A nanobody against the acidic helix of PqqD

A glutamate on a short, acidic stretch of helix sat at the centre of this site, with hydrophobic side chains close by and an arginine two turns along. The target was PqqD from Actinomycetes, a peptide chaperone in pyrroloquinoline quinone biosynthesis.

Target sequence: MDESSRPELTPHVRVTFDRVREQHLLLAPEAVSVLNPTGAAVLELCDGRRSVAEIVEELRGRYEHVPPDEVAQFLARLVGKRYLEVRDA

Starting nanobody: QVQLQESGGGLVQAGGSLRLSCAASGRTFSDYAMGWFRQAPGKEREFVAAITSFLGTTYDADSVKGRFAISRDNAKNTVYLQMNSLKPEDTAVYYCAAFKGVNGLTDPNAAAYWGQGTQVTVSS

Predicted complex (target, then binder):
């Protein structure tokens, strides 16, 4: 995924926290996926206004090591599953 | 540099289970994607499973999907391979590998560091 891309959760896709199981969840119309806390943190920044580069930089304020290629690959996979959309320049 | 040491191999009957461990030395374990590969006599080293460093995304070879599970514990600098429903075809030396990036996790030539290997033998 290009670092200038601005990912956003598609309509009807949400990140939430399940208090009973103490898990972050990605909720889509046809699926529920468990997210690691770092995956949830990435997706909370996917607002269509932040670029991938800005998402990585913001995460580096919270985490010691944020590998840009891993974040980009994660976001690209979710675009492929239609859980994210990308706003281009 | 990172050094990798596998353990937990051995002889097990078909249908049985084993858990492999790979202990890593070094302060940078949490920076590496980690993988398991295996090599049977006369065959090339083949991908088994991998797990990424930040997001913990897992990848499994089709031949082990549903039977093997990779996990990692960054506090202990250790990656695990839980092997269930073992078959004689799973007999191999199992190697732990570390990768500097997330590309080519199924390609043994992309690994930066290797362990010494642990033998797993599944008897019928």
């Amino acid at each position: 995924m290009d670092e200038s891309s601005r990912p956003e959760l598609t309509p009807h896709v949400r990140v939430t926290f399940d208090r009973v199981r103490e898990q972050h969840l990605l909720l889509a119309p046809e699926a529920v996926s468990v997210l690691n806390p770092t995956g949830a943190a990435v997706l909370e920044l996917c607002d269509g206004r932040r670029s991938v580069a800005e998402i990585v930089e913001e995460l580096r304020g919270r985490y010691e090591h944020v590998p840009p290629d891993e974040v980009a690959q994660f976001l690209a996979r979710l675009v492929g599953k239609r859980y994210l959309e990308v706003r281009d320049a | 540099q990172v050094q990798l040491q596998e353990s937990g191999g051995g002889l097990v009957q078909a249908g049985g289970s084993l858990r492999l461990s790979c202990a890593a030395s070094g302060r940078t374990f949490s920076d590496y994607a980690m993988g398991w590969f295996r090599q049977a006599p006369g065959k090339e080293r083949e991908f088994v499973a991998a797990i990424t460093s930040f997001l913990g995304t897992t990848y499994d070879a089709d031949s082990v999907k549903g039977r093997f599970a990779i996990s990692r514990d960054n506090a202990k600098n250790t990656v695990y391979l839980q092997m269930n429903s073992l078959k004689p075809e799973d007999t191999a030396v199992y190697y732990c590998a570390a990768f500097k990036g997330v590309n080519g996790l199924t390609d043994p030539n992309a690994a930066a560091y290797w362990g010494q290997g642990t033998q797993v033998t599944v008897s019928s």

All structures and binding outcomes here came from computation, and none was measured. Numbering is sequential along each chain, without an antibody numbering scheme.

In the starting model, the nanobody's CDR2 surrounded that glutamate, Glu70, hydrogen bonding to it through the side chains of Thr52 and Ser53 and the backbone of Ser53, Phe54 and Leu55. Phe54 lay against the target's Thr38, Leu59, Tyr63, Val66, Pro67 and Val71, and Leu55 against Thr38, Glu70 and Phe74. Further out, the binder's Tyr59 hydrogen bonded to Gln73 and Arg77, Asp31 in CDR1 to His65, and the backbone of Val102 in CDR3 to Gln73. Each design was built on and compared with the best so far, called the reference, initially this starting nanobody.

Phe54→Trp + Val102→Glu was predicted to bind far worse. No reliable pose emerged, so the new contacts were unknown. Val102 had rested on the target's Asp69, Glu70 and Gln73, where another carboxylate would probably be repelled, while tryptophan may have crowded the space around Phe54. Either could have been responsible.

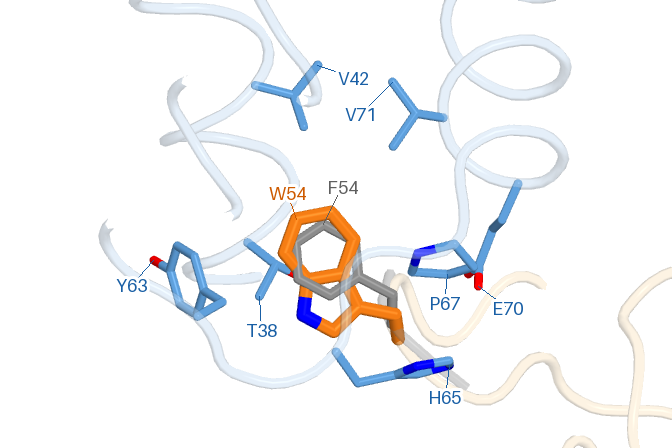
Phe54→Trp near the target's Thr38, Tyr63, Pro67 and Glu70, with the old side chain gray, the new one orange and target residues blue. These views use one predicted model apiece and draw its polar contacts as dashes; the discussion ignores those that don't recur across predictions.

Leu55→Tyr + Gly56→Asp was expected to be a much weaker binder, and it too could not be placed with confidence. Tyrosine brought a hydroxyl to the largely nonpolar surface by the target's Phe74. Gly56 had only grazed Asn36 and Glu70, but aspartate there would add negative charge near Glu70 and restrict the loop's backbone.

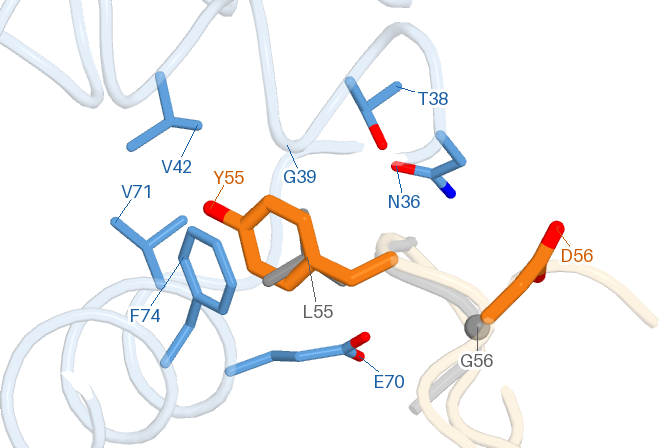
Leu55→Tyr + Gly56→Asp beside the target's Asn36, Thr38, Glu70 and Phe74.

With Phe54→Leu alone, the nanobody was less likely to bind, by the model. Its pose was uncertain, but the loss belonged to this one position. Leucine is still hydrophobic, so the surface formed by the target's Tyr63, Val66 and Pro67 seemed to prefer the size and flat shape of a phenyl ring.

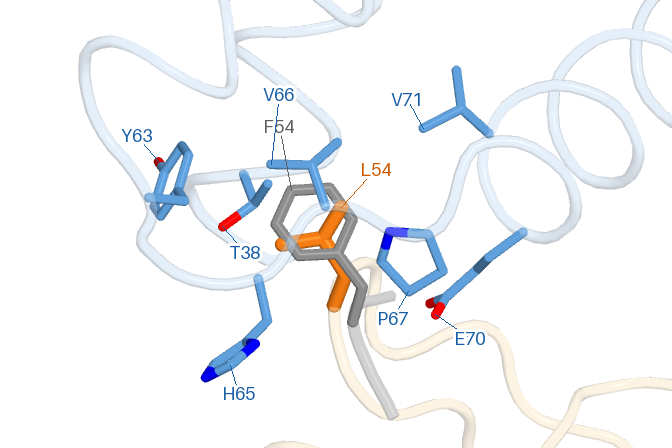
Phe54→Leu among the target's Thr38, Tyr63, Val66 and Pro67.

Leu55→Phe was predicted to bind better and became the reference. The new residue kept leucine's backbone hydrogen bonds to the target's Asn36 and Glu70 and its packing on Thr38, Glu70 and Phe74, while reaching Gly39, Val42 and Val71 as well. The ring probably filled room that leucine had left empty above the glycine. Nearby, the binder's Phe54 traded Val71 for Glu70, and Thr57 and Tyr59 settled against Arg77.

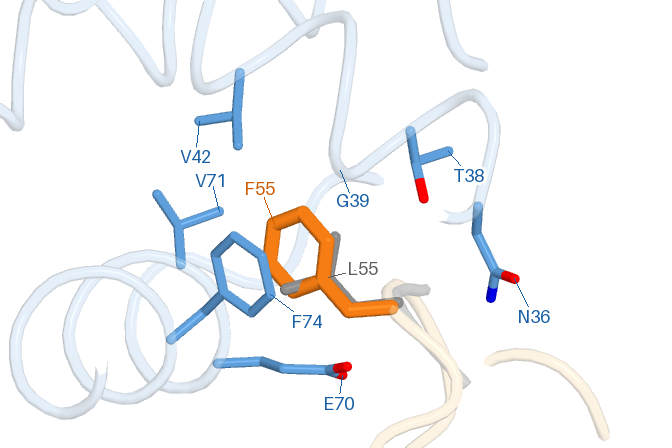
Leu55→Phe with the target's Thr38, Gly39, Val42, Val71 and Phe74.

Ser53→Lys + Gly101→Leu was predicted to bind about as well as the reference, and was not kept. Lys53 gave up serine's side-chain hydrogen bond to the target's Glu70, retained the backbone one and lay against Pro67, without forming a salt bridge. Leu101, like glycine, hardly reached Asp69, although the backbone of neighbouring Val102 gained a hydrogen bond to it. The serine hydroxyl appeared to be replaceable.

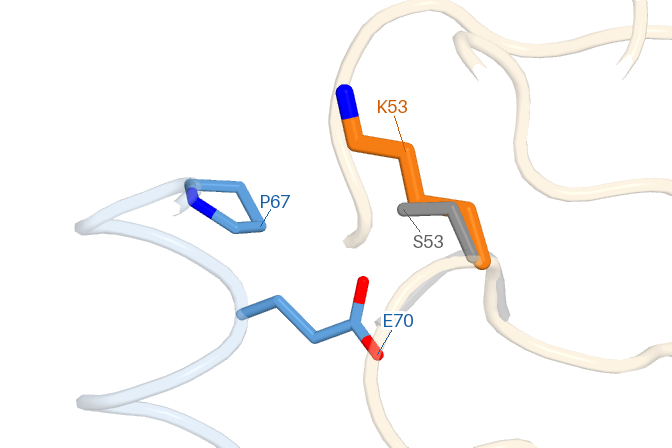
Ser53→Lys next to the target's Pro67 and Glu70.

Asp31→Arg + Phe55→Leu was expected to be a weaker binder. Arg31 leaned on the target's His65, which Asp31 only brushed in the reference, but Leu55 withdrew from Gly39, Val42 and Val71. Since leucine had already been compared directly with phenylalanine here, that lost packing was the likely cause.

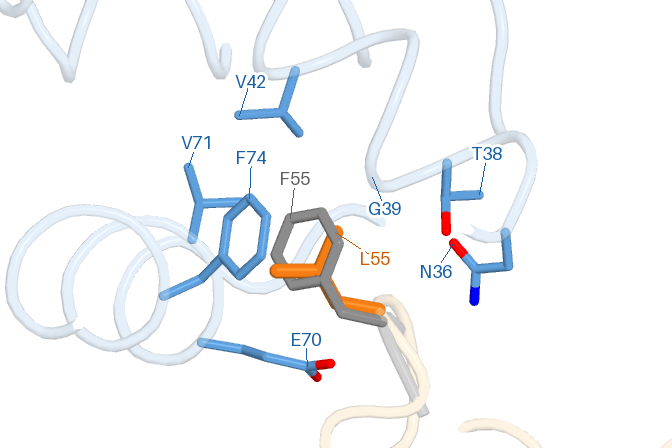
Phe55→Leu near the target's Gly39, Val42, Val71 and Phe74.

By the model, Phe55→Asn + Val102→Tyr was far less likely to bind, and it gave no trustworthy pose. Asparagine put a short polar group where a ring had covered the target's Val42, Val71 and Phe74. Tyrosine may also have been too bulky for valine's place against the Glu70 helix.

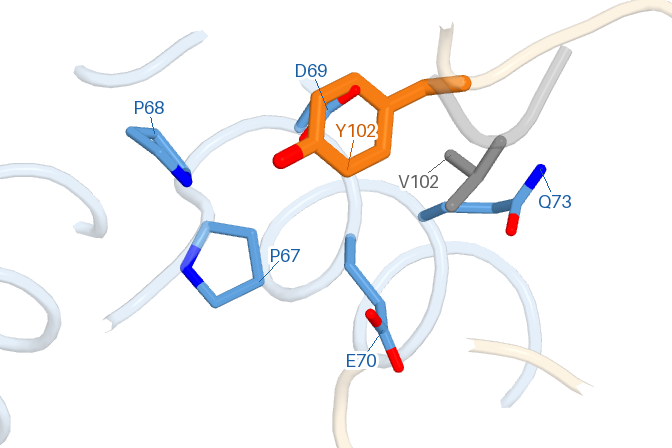
Val102→Tyr, laid onto the earlier design's pose, by the target's Asp69, Glu70 and Gln73.

Asp31→Gln + Val102→Asp was predicted to bind much worse. With no dependable pose, the explanation rested on the old contacts. Asp31 had contributed little, whereas position 102 faced the target's Asp69 and Glu70, making charge repulsion the more plausible problem, as with glutamate earlier.

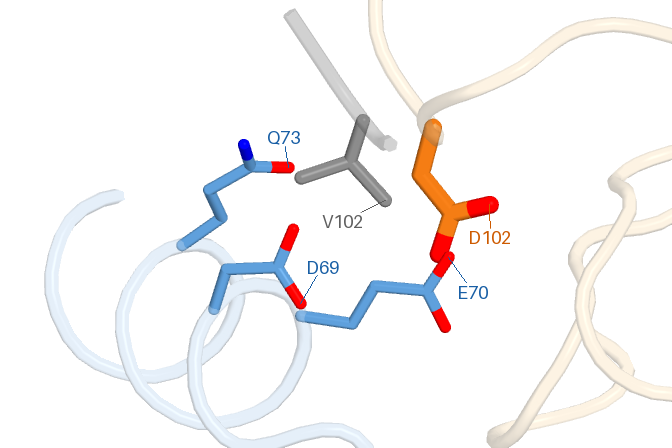
Val102→Asp facing the target's Asp69, Glu70 and Gln73.

Asp31→Ile + Val102→Ile was expected to be neither a stronger nor a weaker binder, so the reference stood. Ile31 made contact with the target's His65. Ile102 packed on Asp69, Glu70 and Gln73 as valine had, though without the backbone hydrogen bond to Gln73. A similar branched, nonpolar side chain was apparently acceptable there.

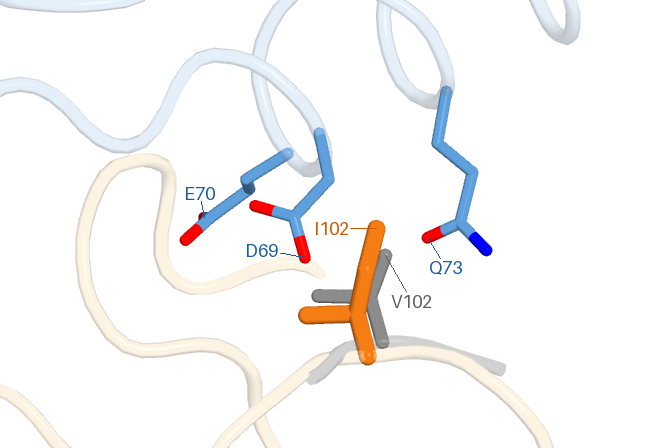
Val102→Ile against the target's Asp69, Glu70 and Gln73.

Phe55→Leu + Thr57→Ser was predicted to bind worse. Leucine again lost the target's Gly39, Val42 and Val71, and serine, lacking threonine's methyl group, scarcely reached Arg77. The change at position 55 could have accounted for the result, leaving the value of Thr57 unsettled.

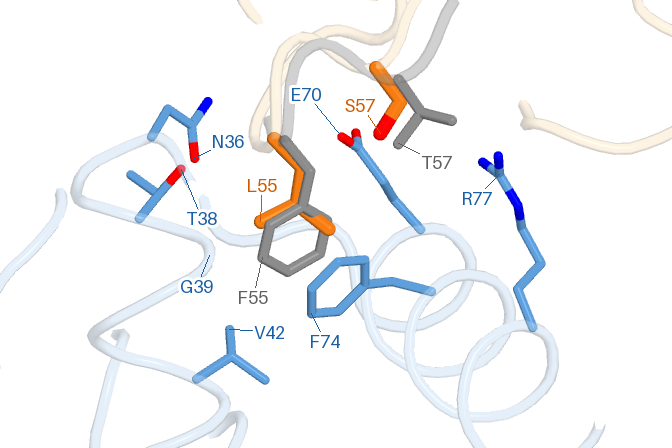
Phe55→Leu + Thr57→Ser with the target's Gly39, Val42, Phe74 and Arg77.

Asp31→Tyr + Tyr59→Phe was more likely to bind, by the model, and both mutations were carried into a new reference. Tyr31 packed on the target's His65, which aspartate had hardly met. Phe59 lost tyrosine's hydrogen bond to Arg77 but stayed against it, as aromatic rings often do with arginine, while the binder's Thr57 slipped away from that residue. Arginine and isoleucine had also reached His65 in designs that brought no gain, so that contact alone did not explain the result, and neither mutation could be credited separately.

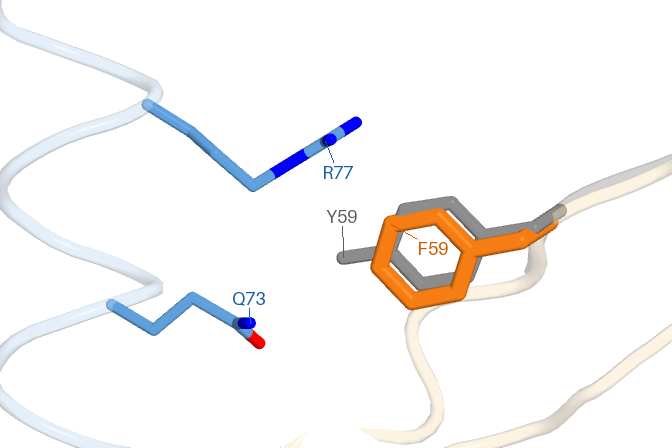
Tyr59→Phe beside the target's Gln73 and Arg77.

Ser53→Phe + Gly101→Thr was expected to be a stronger binder, and the pair went forward as the reference. Phe53 exchanged the side-chain hydrogen bond to the target's Glu70 for packing on Pro67, keeping its backbone bond. Thr101 remained at the fringe of Asp69. Lysine had made the same exchange without benefit, so a ring may suit the proline better, though threonine could have contributed by stiffening CDR3.

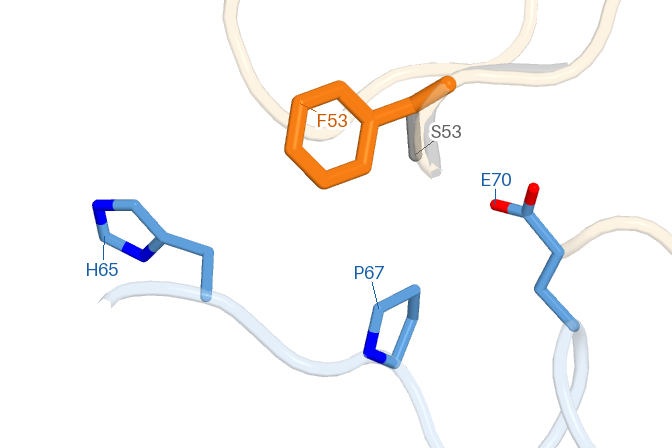
Ser53→Phe near the target's His65, Pro67 and Glu70.

For Phe53→Gln + Phe55→Lys, the prediction was much worse binding, with no convincing pose. Polar side chains replaced the rings that had covered the target's Pro67 and the patch around Val42 and Phe74. Burying a lysine charge in that patch was probably the larger cost, since position 53 had accommodated both serine and lysine.

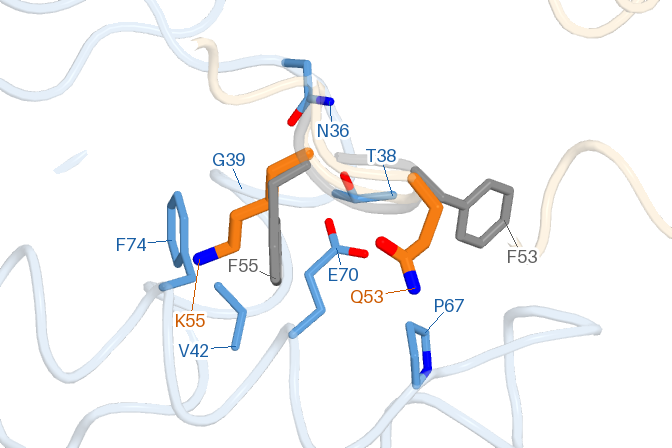
Phe53→Gln + Phe55→Lys, laid onto the earlier design's pose, near the target's Val42, Pro67, Glu70 and Phe74.

Thr52→Lys + Phe59→Leu was far less likely to bind, by the model. Lys52 still touched the target's Glu70 but hydrogen bonded to Gln73 instead, and Leu59 lost Arg77 without finding another stable partner. The binder's Phe53 lost both Pro67 and its backbone bond to Glu70, and Val102 its bond to Asp69. New contacts, including those from the binder's Tyr32 to Pro67 and Asn103 to Gln73, evidently did not compensate. The long lysine may have disturbed the loop's fit around Glu70 despite its complementary charge.

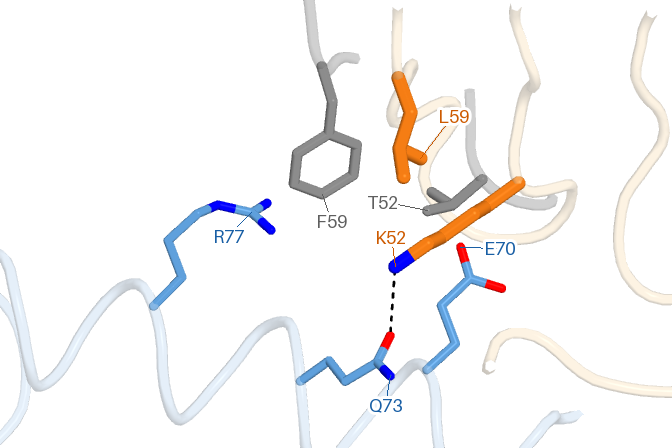
Thr52→Lys + Phe59→Leu along the target's Glu70, Gln73 and Arg77.

Phe55→Met + Val102→His was expected to be a far weaker binder. Met55 kept the backbone bonds and much of the packing but lost the target's Thr38 and Val42. His102 gained a hydrogen bond to Glu70 and stopped packing on Gln73. A flexible chain may have filled the ring's space poorly, but these modest contact changes did not fully explain so large a drop.

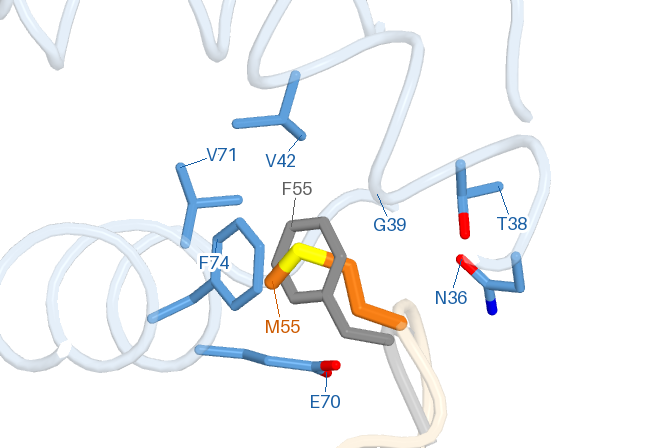
Phe55→Met among the target's Thr38, Gly39, Val42 and Phe74.

Phe54→Gly + Val102→Ala was predicted to bind far worse, and its placement was unreliable. Glycine removed the ring that had lain on the target's Thr38, Tyr63, Val66 and Pro67, and alanine offered less surface to the Glu70 helix. Given the result with leucine at position 54, losing the ring was probably damaging in itself.

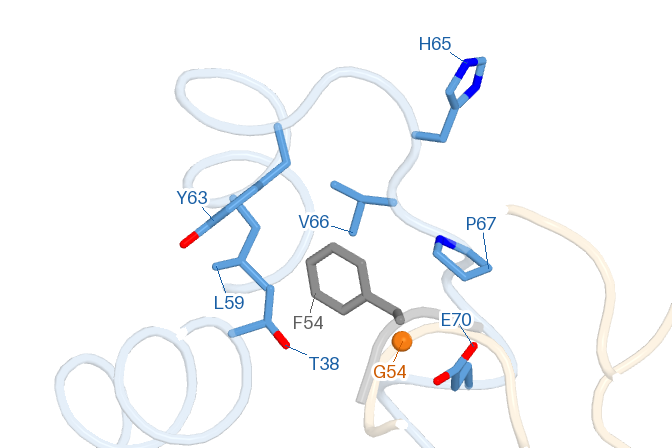
Phe54→Gly, laid onto the earlier design's pose, by the target's Thr38, Tyr63, Val66 and Pro67.

Phe54→Trp + Phe59→Leu was much less likely to bind, by the model. Trp54 kept phenylalanine's contacts, extended to the target's Val42, Leu59 and Val71, and hydrogen bonded to Asn36 and the backbone of His65. However, the binder's Phe55 lost its backbone bond to Asn36, and its Leu59 again fell away from Arg77. Each mutation had appeared in another poor design, so the cost could not be assigned, but a longer set of contacts did not mean better predicted binding.

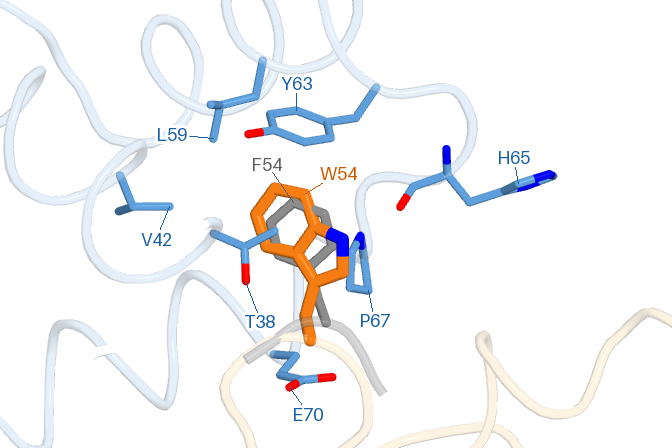
Phe54→Trp among the target's Thr38, Val42, Leu59, Tyr63 and His65.

The best design overall carried Asp31→Tyr + Ser53→Phe + Leu55→Phe + Tyr59→Phe + Gly101→Thr. It was predicted to bind far better than the starting nanobody, with a confidently modelled interface in which Thr57 again touched the target's Arg77.

Final sequence: QVQLQESGGGLVQAGGSLRLSCAASGRTFSYYAMGWFRQAPGKEREFVAAITFFFGTTFDADSVKGRFAISRDNAKNTVYLQMNSLKPEDTAVYYCAAFKTVNGLTDPNAAAYWGQGTQVTVSS

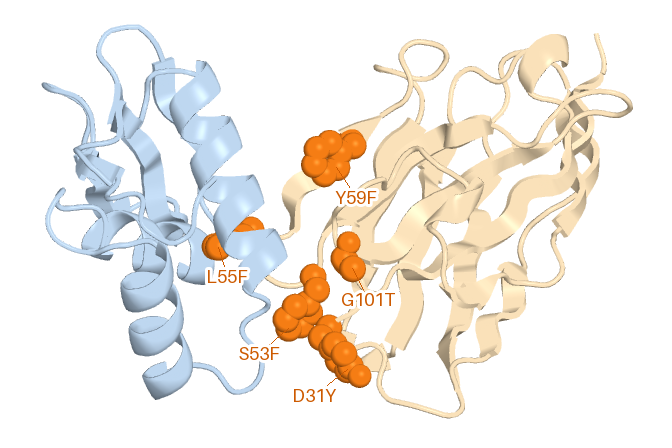
The whole final complex, with the target pale blue, the nanobody pale orange and side chains that differ from the start shown as orange spheres.

For this target, the predictions favored a CDR2 loop that held Glu70 through Thr52 and the backbone of residues 53 to 55, while presenting phenylalanines to the surrounding surface. The clearest preferences, each tested against leucine alone, were for the binder's Phe54 over Tyr63, Val66 and Pro67, and Phe55 over Gly39, Val42, Val71 and Phe74. Evidence from paired mutations also favored aromatic rings at binder position 53 against Pro67, 59 against Arg77 and 31 against His65, with valine or isoleucine at 102. Position 101 made little direct contact.

The predictions argued against smaller, polar or charged replacements for Phe54 and Phe55, and against acidic residues facing Asp69 and Glu70. Designs with tryptophan at 54, lysine at 52, leucine at 59, or alanine, histidine or tyrosine at 102 also fared poorly, though always with a second mutation. Acidic as the site was, no design that added positive charge was predicted to bind better, and the model favored close nonpolar packing around an undisturbed Glu70.